# Fitting a nanobody to a DUF3850 domain

This site on a DUF3850 domain-containing protein poses a mixed chemical problem. A helix presents methionine and phenylalanine side chains that favor burial, yet nearby lie charged groups that give up water only at a cost. A binder has to cover the oily patch while accommodating its polar neighbors.

Target sequence: MCTVHELKIGPMFFSEVLSGNKKAEFRINDREFKCGDFLMLREWEGEYTGNQFIVRITHILEVSNLVSDCSNWVMLSIEPINDQSASVKG

Starting nanobody (VHH): EVQLVESGGGLVQPGRSLTLSCAASGFTISGYATGWYRQAPGKQRELVAAILAGGTNYADSVKGRFTISRDNAKNSIYLQMNSLRPEDTALYYCAAEEDPNPGTYWGQGTQVTVSS

Modelled complex:
């Protein structure tokens, strides 16, 4: 079963995901991310803007063996699901 | 303490140019996404331009007219605004964002008014 995880993202980084430049998310693994799961990236600037974008997790890198202060952090490789547009503000 | 201080706003005629500056203190801007937002009366705040390690990004309405730049040695960002139009009238804010922390550091804003 694939899970959809909601995550907040700042507008400048949201724009980079939409453009295809930002292909990874560095997050605390507080919800058991798995390859094949989805992230619903919701744009946040002190409140939700109403824009969101869905990406698929293709790979997970455990970083705890590289950086001791980052236990339970993961680097999530992401790709857009086909031909989706971000929700545009109102 | 973290501060972003904008300067360079003012009243200008249509077709003219203006340069906004934003000086950061209390943190190093090169580690952040930095950029400019604007808010006109009765409208939602919108991202105008951003500069990140991966490059720059612009709102469609300002592409080709505005240029963002960053001077890491001065810990500052700039917005060169050319061919100004009345619809560019707004309060312009400097901002810095972390990934994955969705919090945003904001300046107080500087007013740009484009009017005959």
């Amino acid at each position: 079963m694939c899970t959809v995880h909601e995550l907040k993202i700042g507008p400048m980084f949201f724009s980079e995901v939409l453009s295809g430049n930002k292909k990874a998310e560095f997050r605390i693994n507080d919800r058991e991310f798995k390859c094949g799961d989805f992230l619903m990236l919701r744009e946040w600037e002190g409140e939700y803007t109403g824009n969101q974008f869905i990406v698929r997790i293709t790979h997970i890198l455990e970083v705890s063996n590289l950086v001791s202060d980052c236990s339970n952090w993961v680097m999530l490789s992401i790709e857009p699901i086909n031909d989706q547009s971000a929700s545009v503000k109102g | 303490e973290v501060q972003l201080v904008e300067s360079g706003g003012g009243l200008v005629q249509p077709g003219r140019s203006l340069t906004l500056s934003c000086a950061a203190s209390g943190f190093t801007i090169s580690g952040y996404a930095t950029g400019w937002y604007r808010q006109a009366p009765g409208k939602q705040r919108e991202l105008v331009a951003a500069i990140l390690a991966g490059g720059t990004n612009y709102a469609d309405s300002v592409k080709g007219r505005f240029t963002i730049s960053r001077d890491n040695a001065k810990n500052s960002i700039y917005l060169q605004m050319n061919s100004l139009r009345p619809e560019d009238t707004a309060l312009y804010y400097c901002a810095a964002e972390e990934d994955p922390n969705p919090g945003t550091y904001w300046g107080q804003g500087t007013q740009v008014t484009v009017s005959s």

All structures and binding effects described here are inferred by computation rather than observed. Residues are numbered sequentially along each chain, without an antibody numbering scheme.

At the start, binder Ala33, Tyr37, Leu47 and Ala50 gather around target Met12. CDR2 lies along the same helix, while CDR3 reaches from the helix's beginning to target Lys22, Trp44 and Trp73.

## The target helix and its first turn

The binder bearing G35P/N57D/E97Q/P100L is predicted to engage the target less tightly than the starting design does. In the starting binder, Gly35 grazes target Met12, Asn57 hydrogen-bonds to Ser15, Glu97 bonds to the Met12 backbone, and Pro100 rests on Arg27 and Trp73. The mutant cannot be placed reliably, and no single mutation can be blamed. All four are dropped.

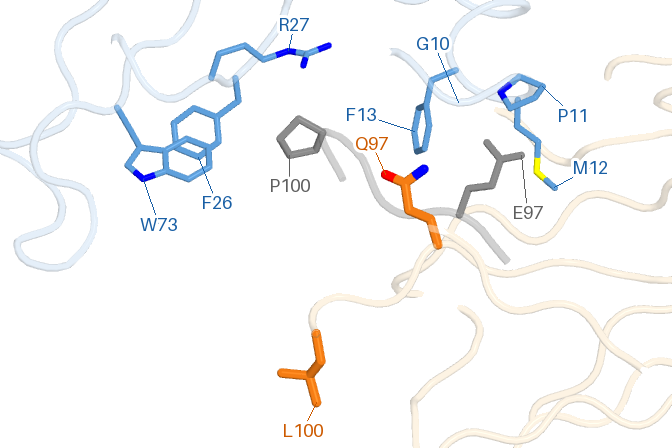
E97Q/P100L is overlaid on the earlier pose near target Met12, Arg27 and Trp73, with old side chains gray, new ones orange and target residues blue. Here and below, any dashes link polar atoms that lie close in one sampled model; only those that persist from model to model count as bonds in the text.

With E97L, the binder appears in the model to bind less tightly. Binder Glu97 lies against target Gly10, Pro11 and Met12, where the helix begins. A helix's first turn has unpaired backbone NH groups that suit a carboxylate, and leucine cannot accept their hydrogen bonds. That probably explains the loss, although the mutant's pose is uncertain. Glu97 stays.

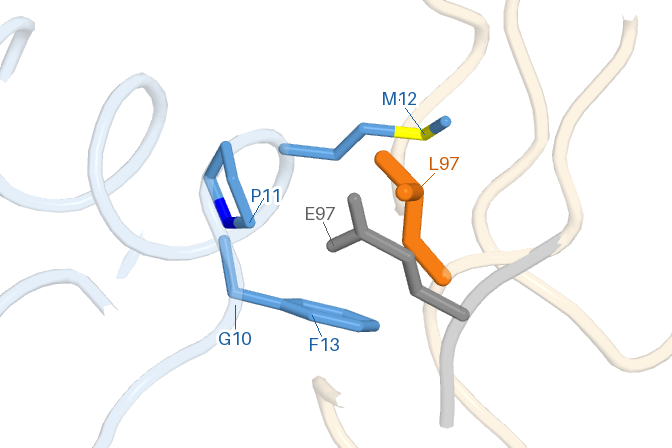
E97L is overlaid on the earlier pose beside target Gly10, Pro11, Met12 and Phe13.

What A33L/L52R does is boost predicted binding. Binder Leu33 keeps alanine's contacts with target Met12 and Phe13 and also reaches Glu16. At binder position 52, a leucine lying against target Phe13 and Glu16 gives way to an arginine that forms a salt bridge with Glu16. Fuller packing and charge pairing may both help, but their shares cannot be separated.

The surroundings shift too. Target Met12 trades binder Leu47 and Ala50 for Ala95 and Thr104, binder Tyr37 leaves target Pro11, and binder Glu97 adds a hydrogen bond to the Phe13 backbone. This becomes the best design so far.

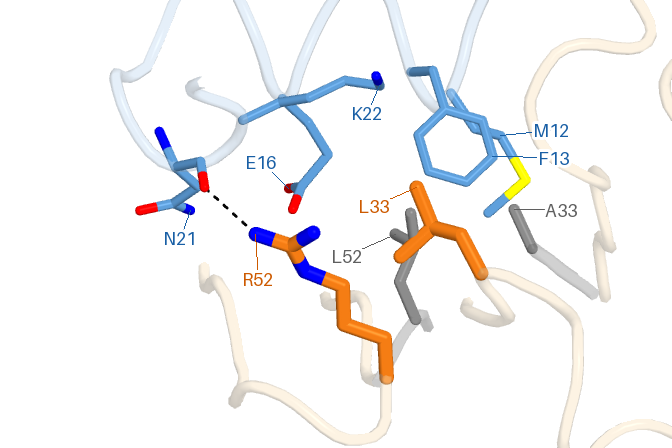
A33L/L52R is shown with target Met12, Phe13 and Glu16.

The binder bearing N57R is expected to engage the target more tightly than the best design so far does. Binder Asn57 has by now shifted its hydrogen bond to target Glu16. Arginine forms a salt bridge there, hydrogen-bonds to Ser15 and lies along Ser15 and Ser19. Its length and positive charge seem well suited to this polar stretch of helix, and it is carried forward.

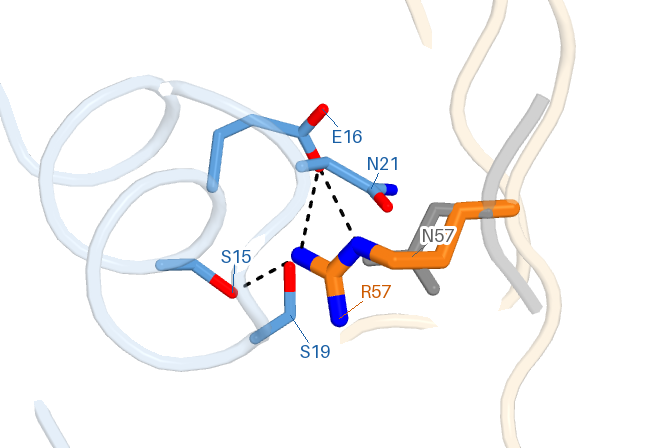
N57R is shown with target Ser15, Glu16 and Ser19.

With R52L/R57V/A95L/D99S, the binder is predicted to bind far less tightly. The mutations remove both arginines that pair with target Glu16, one of which, Arg52, also bonds to the target's Asn21 backbone. They further remove binder Asp99, the partner of target Lys22, and add bulk where binder Ala95 meets Met12. No dependable pose emerges, so lost salt bridges and crowding remain plausible causes only. The set is discarded.

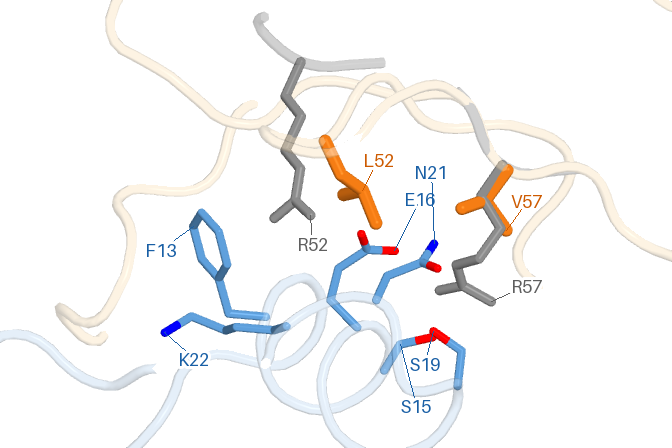
R52L/R57V is overlaid on the earlier pose near target Ser15, Glu16 and Asn21.

## CDR3 and the strands beside the helix

What D99E does, basically, is leave predicted binding as it was. Like aspartate, binder Glu99 touches target Phe13 and pairs with Lys22 while sitting near the negative charge of Glu25. The longer side chain also leans on Lys22, while binder Pro100 loses contact with target Arg27. Either acid seems to serve, and Asp99 is retained.

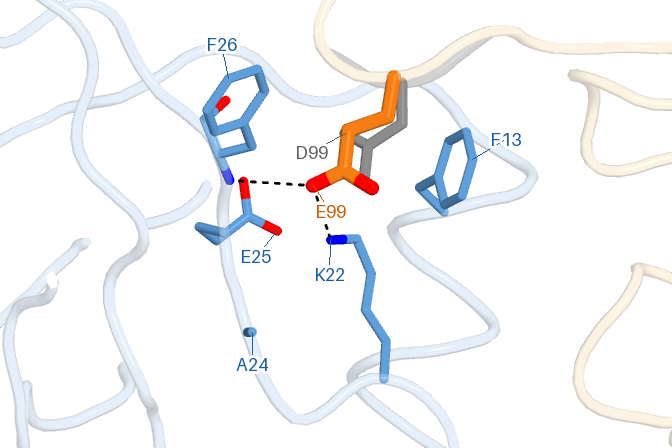
D99E is shown with target Phe13, Lys22 and Glu25.

The binder bearing N101F is computed to engage the target about as tightly as the best design so far does. Neither asparagine nor phenylalanine makes a lasting contact from this CDR3 position, so the ring presumably has little to contribute in this design. Binder Trp106 gains a contact with target Glu45, without evident benefit. The mutation is set aside.

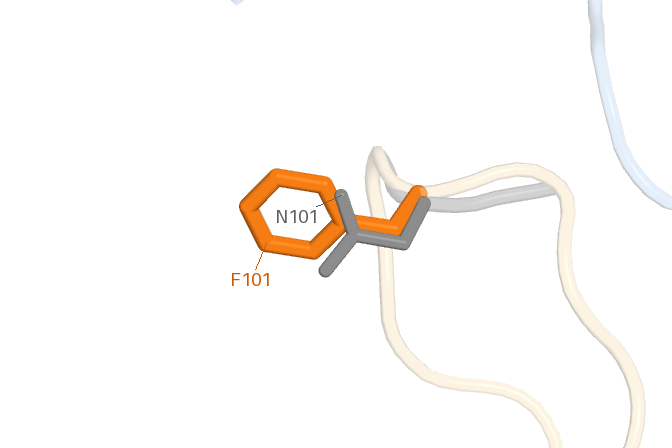
N101F is shown with no target residue near enough to draw.

With L33V/D99E/P100G, the modelled binder appears to bind much less tightly. Valine shortens the binder side chain covering target Met12, Phe13 and Glu16, and glycine removes the ring resting on Arg27 and Trp73. Since D99E alone is neutral, suspicion falls on these two losses or on the combination, but the pose is too uncertain to say more. None is kept.

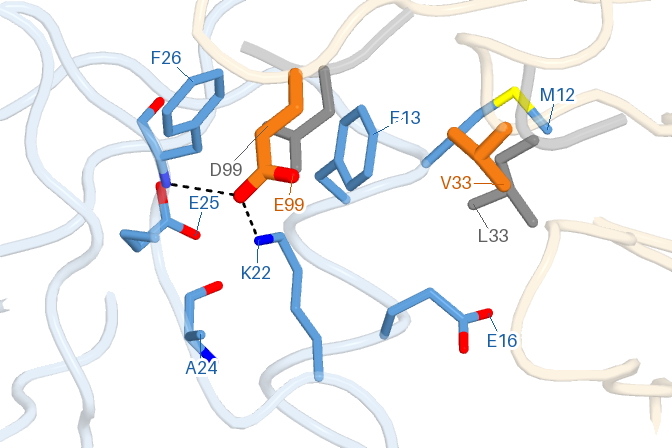
L33V/D99E is shown with target Met12, Phe13, Glu16 and Lys22.

What P100G does on its own is reduce predicted binding. Binder Gly100 only brushes target Phe26, whereas proline sits against Arg27 and Trp73. Binder Arg52 also loses its bond to the target's Asn21 backbone. The likely cost is packing that nothing replaces, perhaps along with a floppier loop. Pro100 is retained.

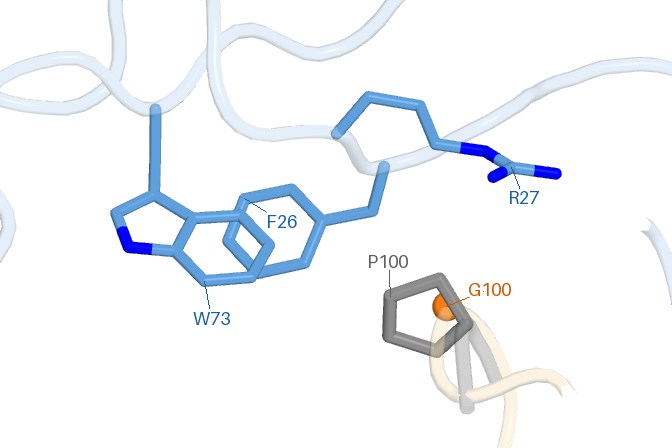
P100G is shown with target Phe26, Arg27 and Trp73.

The binder bearing L33F/D99L/P102T is predicted to engage the target far less tightly than the best design so far does. Phenylalanine may be too bulky where binder Leu33 meets the helix, Leu99 cannot pair with target Lys22, and threonine replaces a proline nestled against target Lys8 and Trp44. Without a trustworthy pose, these explanations cannot be told apart. The design is dropped.

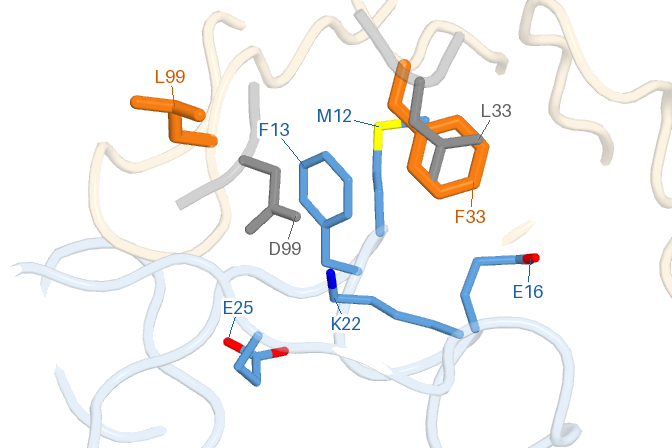
L33F/D99L is shown with target Met12, Phe13 and Lys22.

## The rim of the interface

With A53L/G55S/D99E/G103E, the binder appears in the model to bind more tightly. Binder positions 53 and 55 in CDR2 and 103 in CDR3 make no persistent target contact before or after. Glu99 repeats aspartate's contacts with target Phe13 and Lys22, still close to Glu25. The contacts do not explain the gain. All four mutations are carried forward.

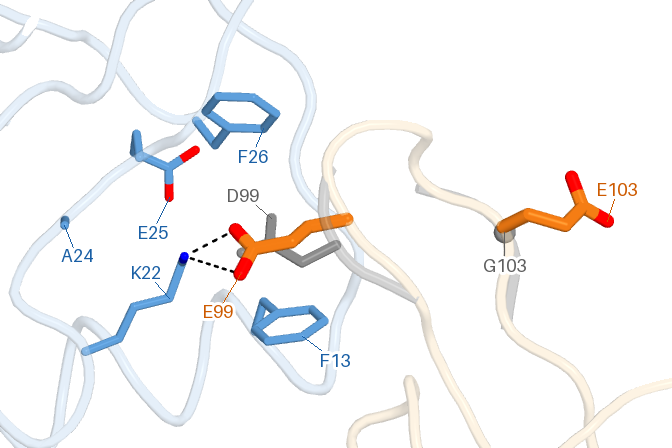
D99E/G103E is shown with target Phe13, Lys22 and Glu25.

What Y32W/P100G does is leave computed binding about where it was. Binder position 32 in CDR1 has no stable contact with either side chain, and Gly100 again gives up proline's packing on target Arg27 and Trp73. However, binder Glu99 exchanges its Phe13 contact for a hydrogen bond to the target's Phe26 backbone, while binder Arg52 and Arg57 reach target Phe13 and Asn21, respectively. These gains may offset the missing ring. The pair is not adopted.

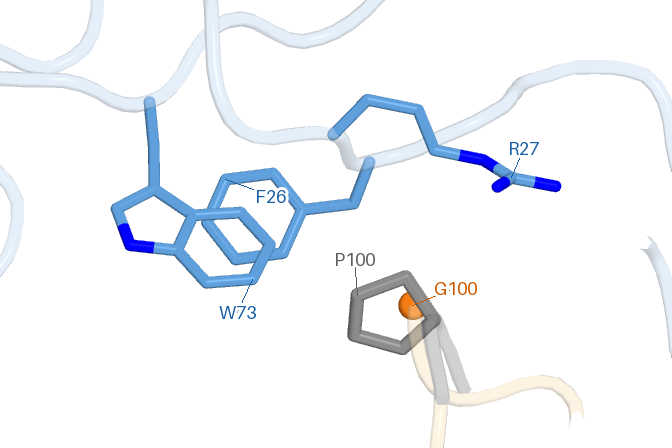
P100G is shown beside target Phe26, Arg27 and Trp73.

## CDR3 from the helix to the target's Trp73

The binder bearing E97L is expected to engage the target far less tightly than the best design so far does. Binder Glu97 now hydrogen-bonds to the backbone of both target Met12 and Phe13, and touches Gly10. Leucine again yields no reliable pose. A loss in two different backgrounds supports the idea that this glutamate anchors the binder at the helix's first turn, and it stays.

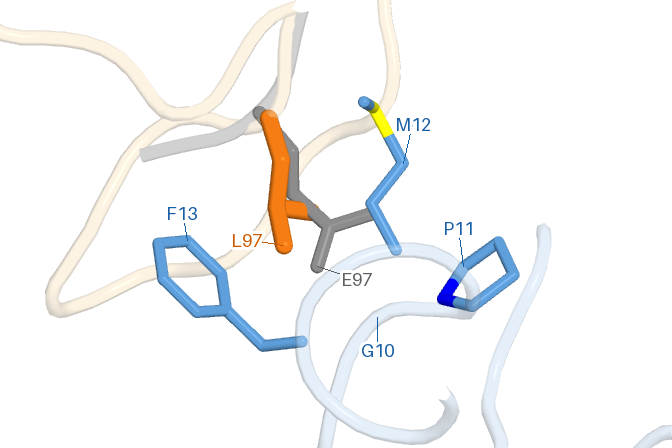
E97L is overlaid on the earlier pose near target Gly10, Met12 and Phe13.

With G35W/E99G/P100F, the binder is predicted to bind much less tightly. Tryptophan adds great bulk where binder Gly35 skims target Met12, Gly99 has no charge to offer Lys22, and phenylalanine replaces the compact proline against Arg27 and Trp73. Crowding and a lost salt bridge could both matter, though the mutant's placement is unresolved. The set is discarded.

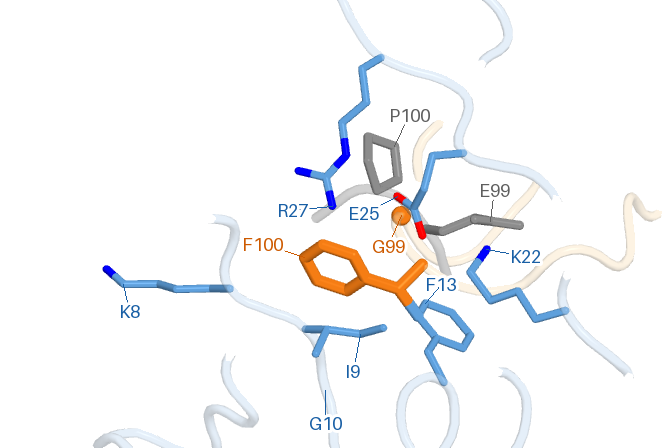
E99G/P100F is shown with target Phe13, Lys22, Glu25 and Arg27.

What P100G/N101F does, basically, is leave modelled binding unchanged. Binder Gly100 only skims target Phe26, Arg27 and Trp73, but Phe101 now settles against Trp73, where Asn101 has no steady partner. Binder Glu97 and Glu99 add contacts with target Pro11 and Phe26, respectively. Glycine may let the loop turn the new ring toward the target, making up for proline. The best design so far stands.

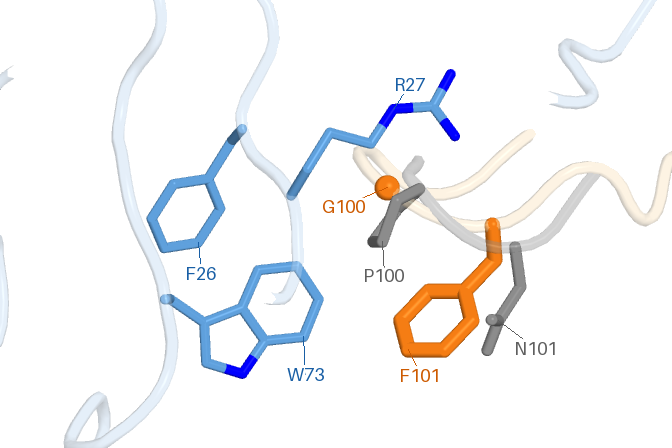
P100G/N101F is shown with target Phe26, Arg27 and Trp73.

The binder bearing Y32W/P100G/N101F is predicted to engage the target more tightly than the best design so far does. Binder Phe101 again takes over from Pro100 on target Trp73. Binder Arg52 gains contact with target Phe13, and Glu99 with Phe26, while hydrogen bonds from binder Arg57 to the Ser15 backbone and from binder Trp106 to target Glu45 disappear.

Neither Y32W/P100G nor P100G/N101F gives a predicted gain, so the benefit seems to depend on the combination. Binder Trp32 still has no lasting target contact, which leaves its role unexplained. All three mutations are kept.

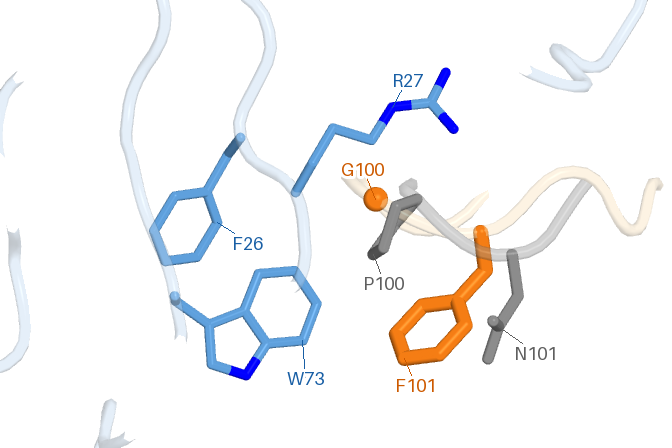
The P100G/N101F part of this design is shown with target Phe26, Arg27 and Trp73.

## The whole interface

The best design overall carries Y32W/A33L/L52R/A53L/G55S/N57R/D99E/P100G/N101F/G103E. It is predicted to bind far more tightly than the starting nanobody, with a confidently modelled interface.

Final sequence: EVQLVESGGGLVQPGRSLTLSCAASGFTISGWLTGWYRQAPGKQRELVAAIRLGSTRYADSVKGRFTISRDNAKNSIYLQMNSLRPEDTALYYCAAEEEGFPETYWGQGTQVTVSS

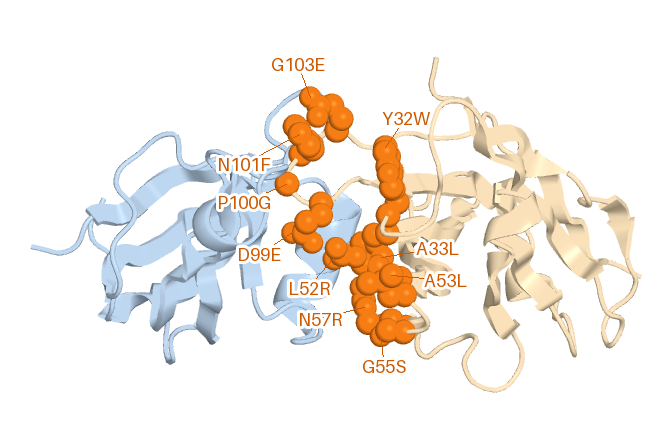
The final complex shows the target in pale blue and the binder in pale orange, with side chains that differ from the start as orange spheres.

The predictions favor a largely nonpolar cover for target Met12, supplied by binder Leu33, Tyr37, Ala95 and Thr104, with Glu97 bonding to the backbone where the helix begins. Farther along, they favor binder Arg57 against target Ser15, Glu16 and Ser19. Binder Arg52 initially pairs with Glu16 but ends up against Phe13, and the binder's framework Arg45 pairs with target Glu45.

In CDR3, the favored designs keep an acid at position 99 for target Lys22, and Pro102 against target Lys8, Ile9 and Trp44. They also place a ring on target Trp73, either binder Pro100 or, best in company with Trp32, Phe101 following Gly100. The predictions argue against leucine at binder position 97, against leaving target Trp73 uncovered, and against combinations that strip away salt bridges while adding bulk around target Met12.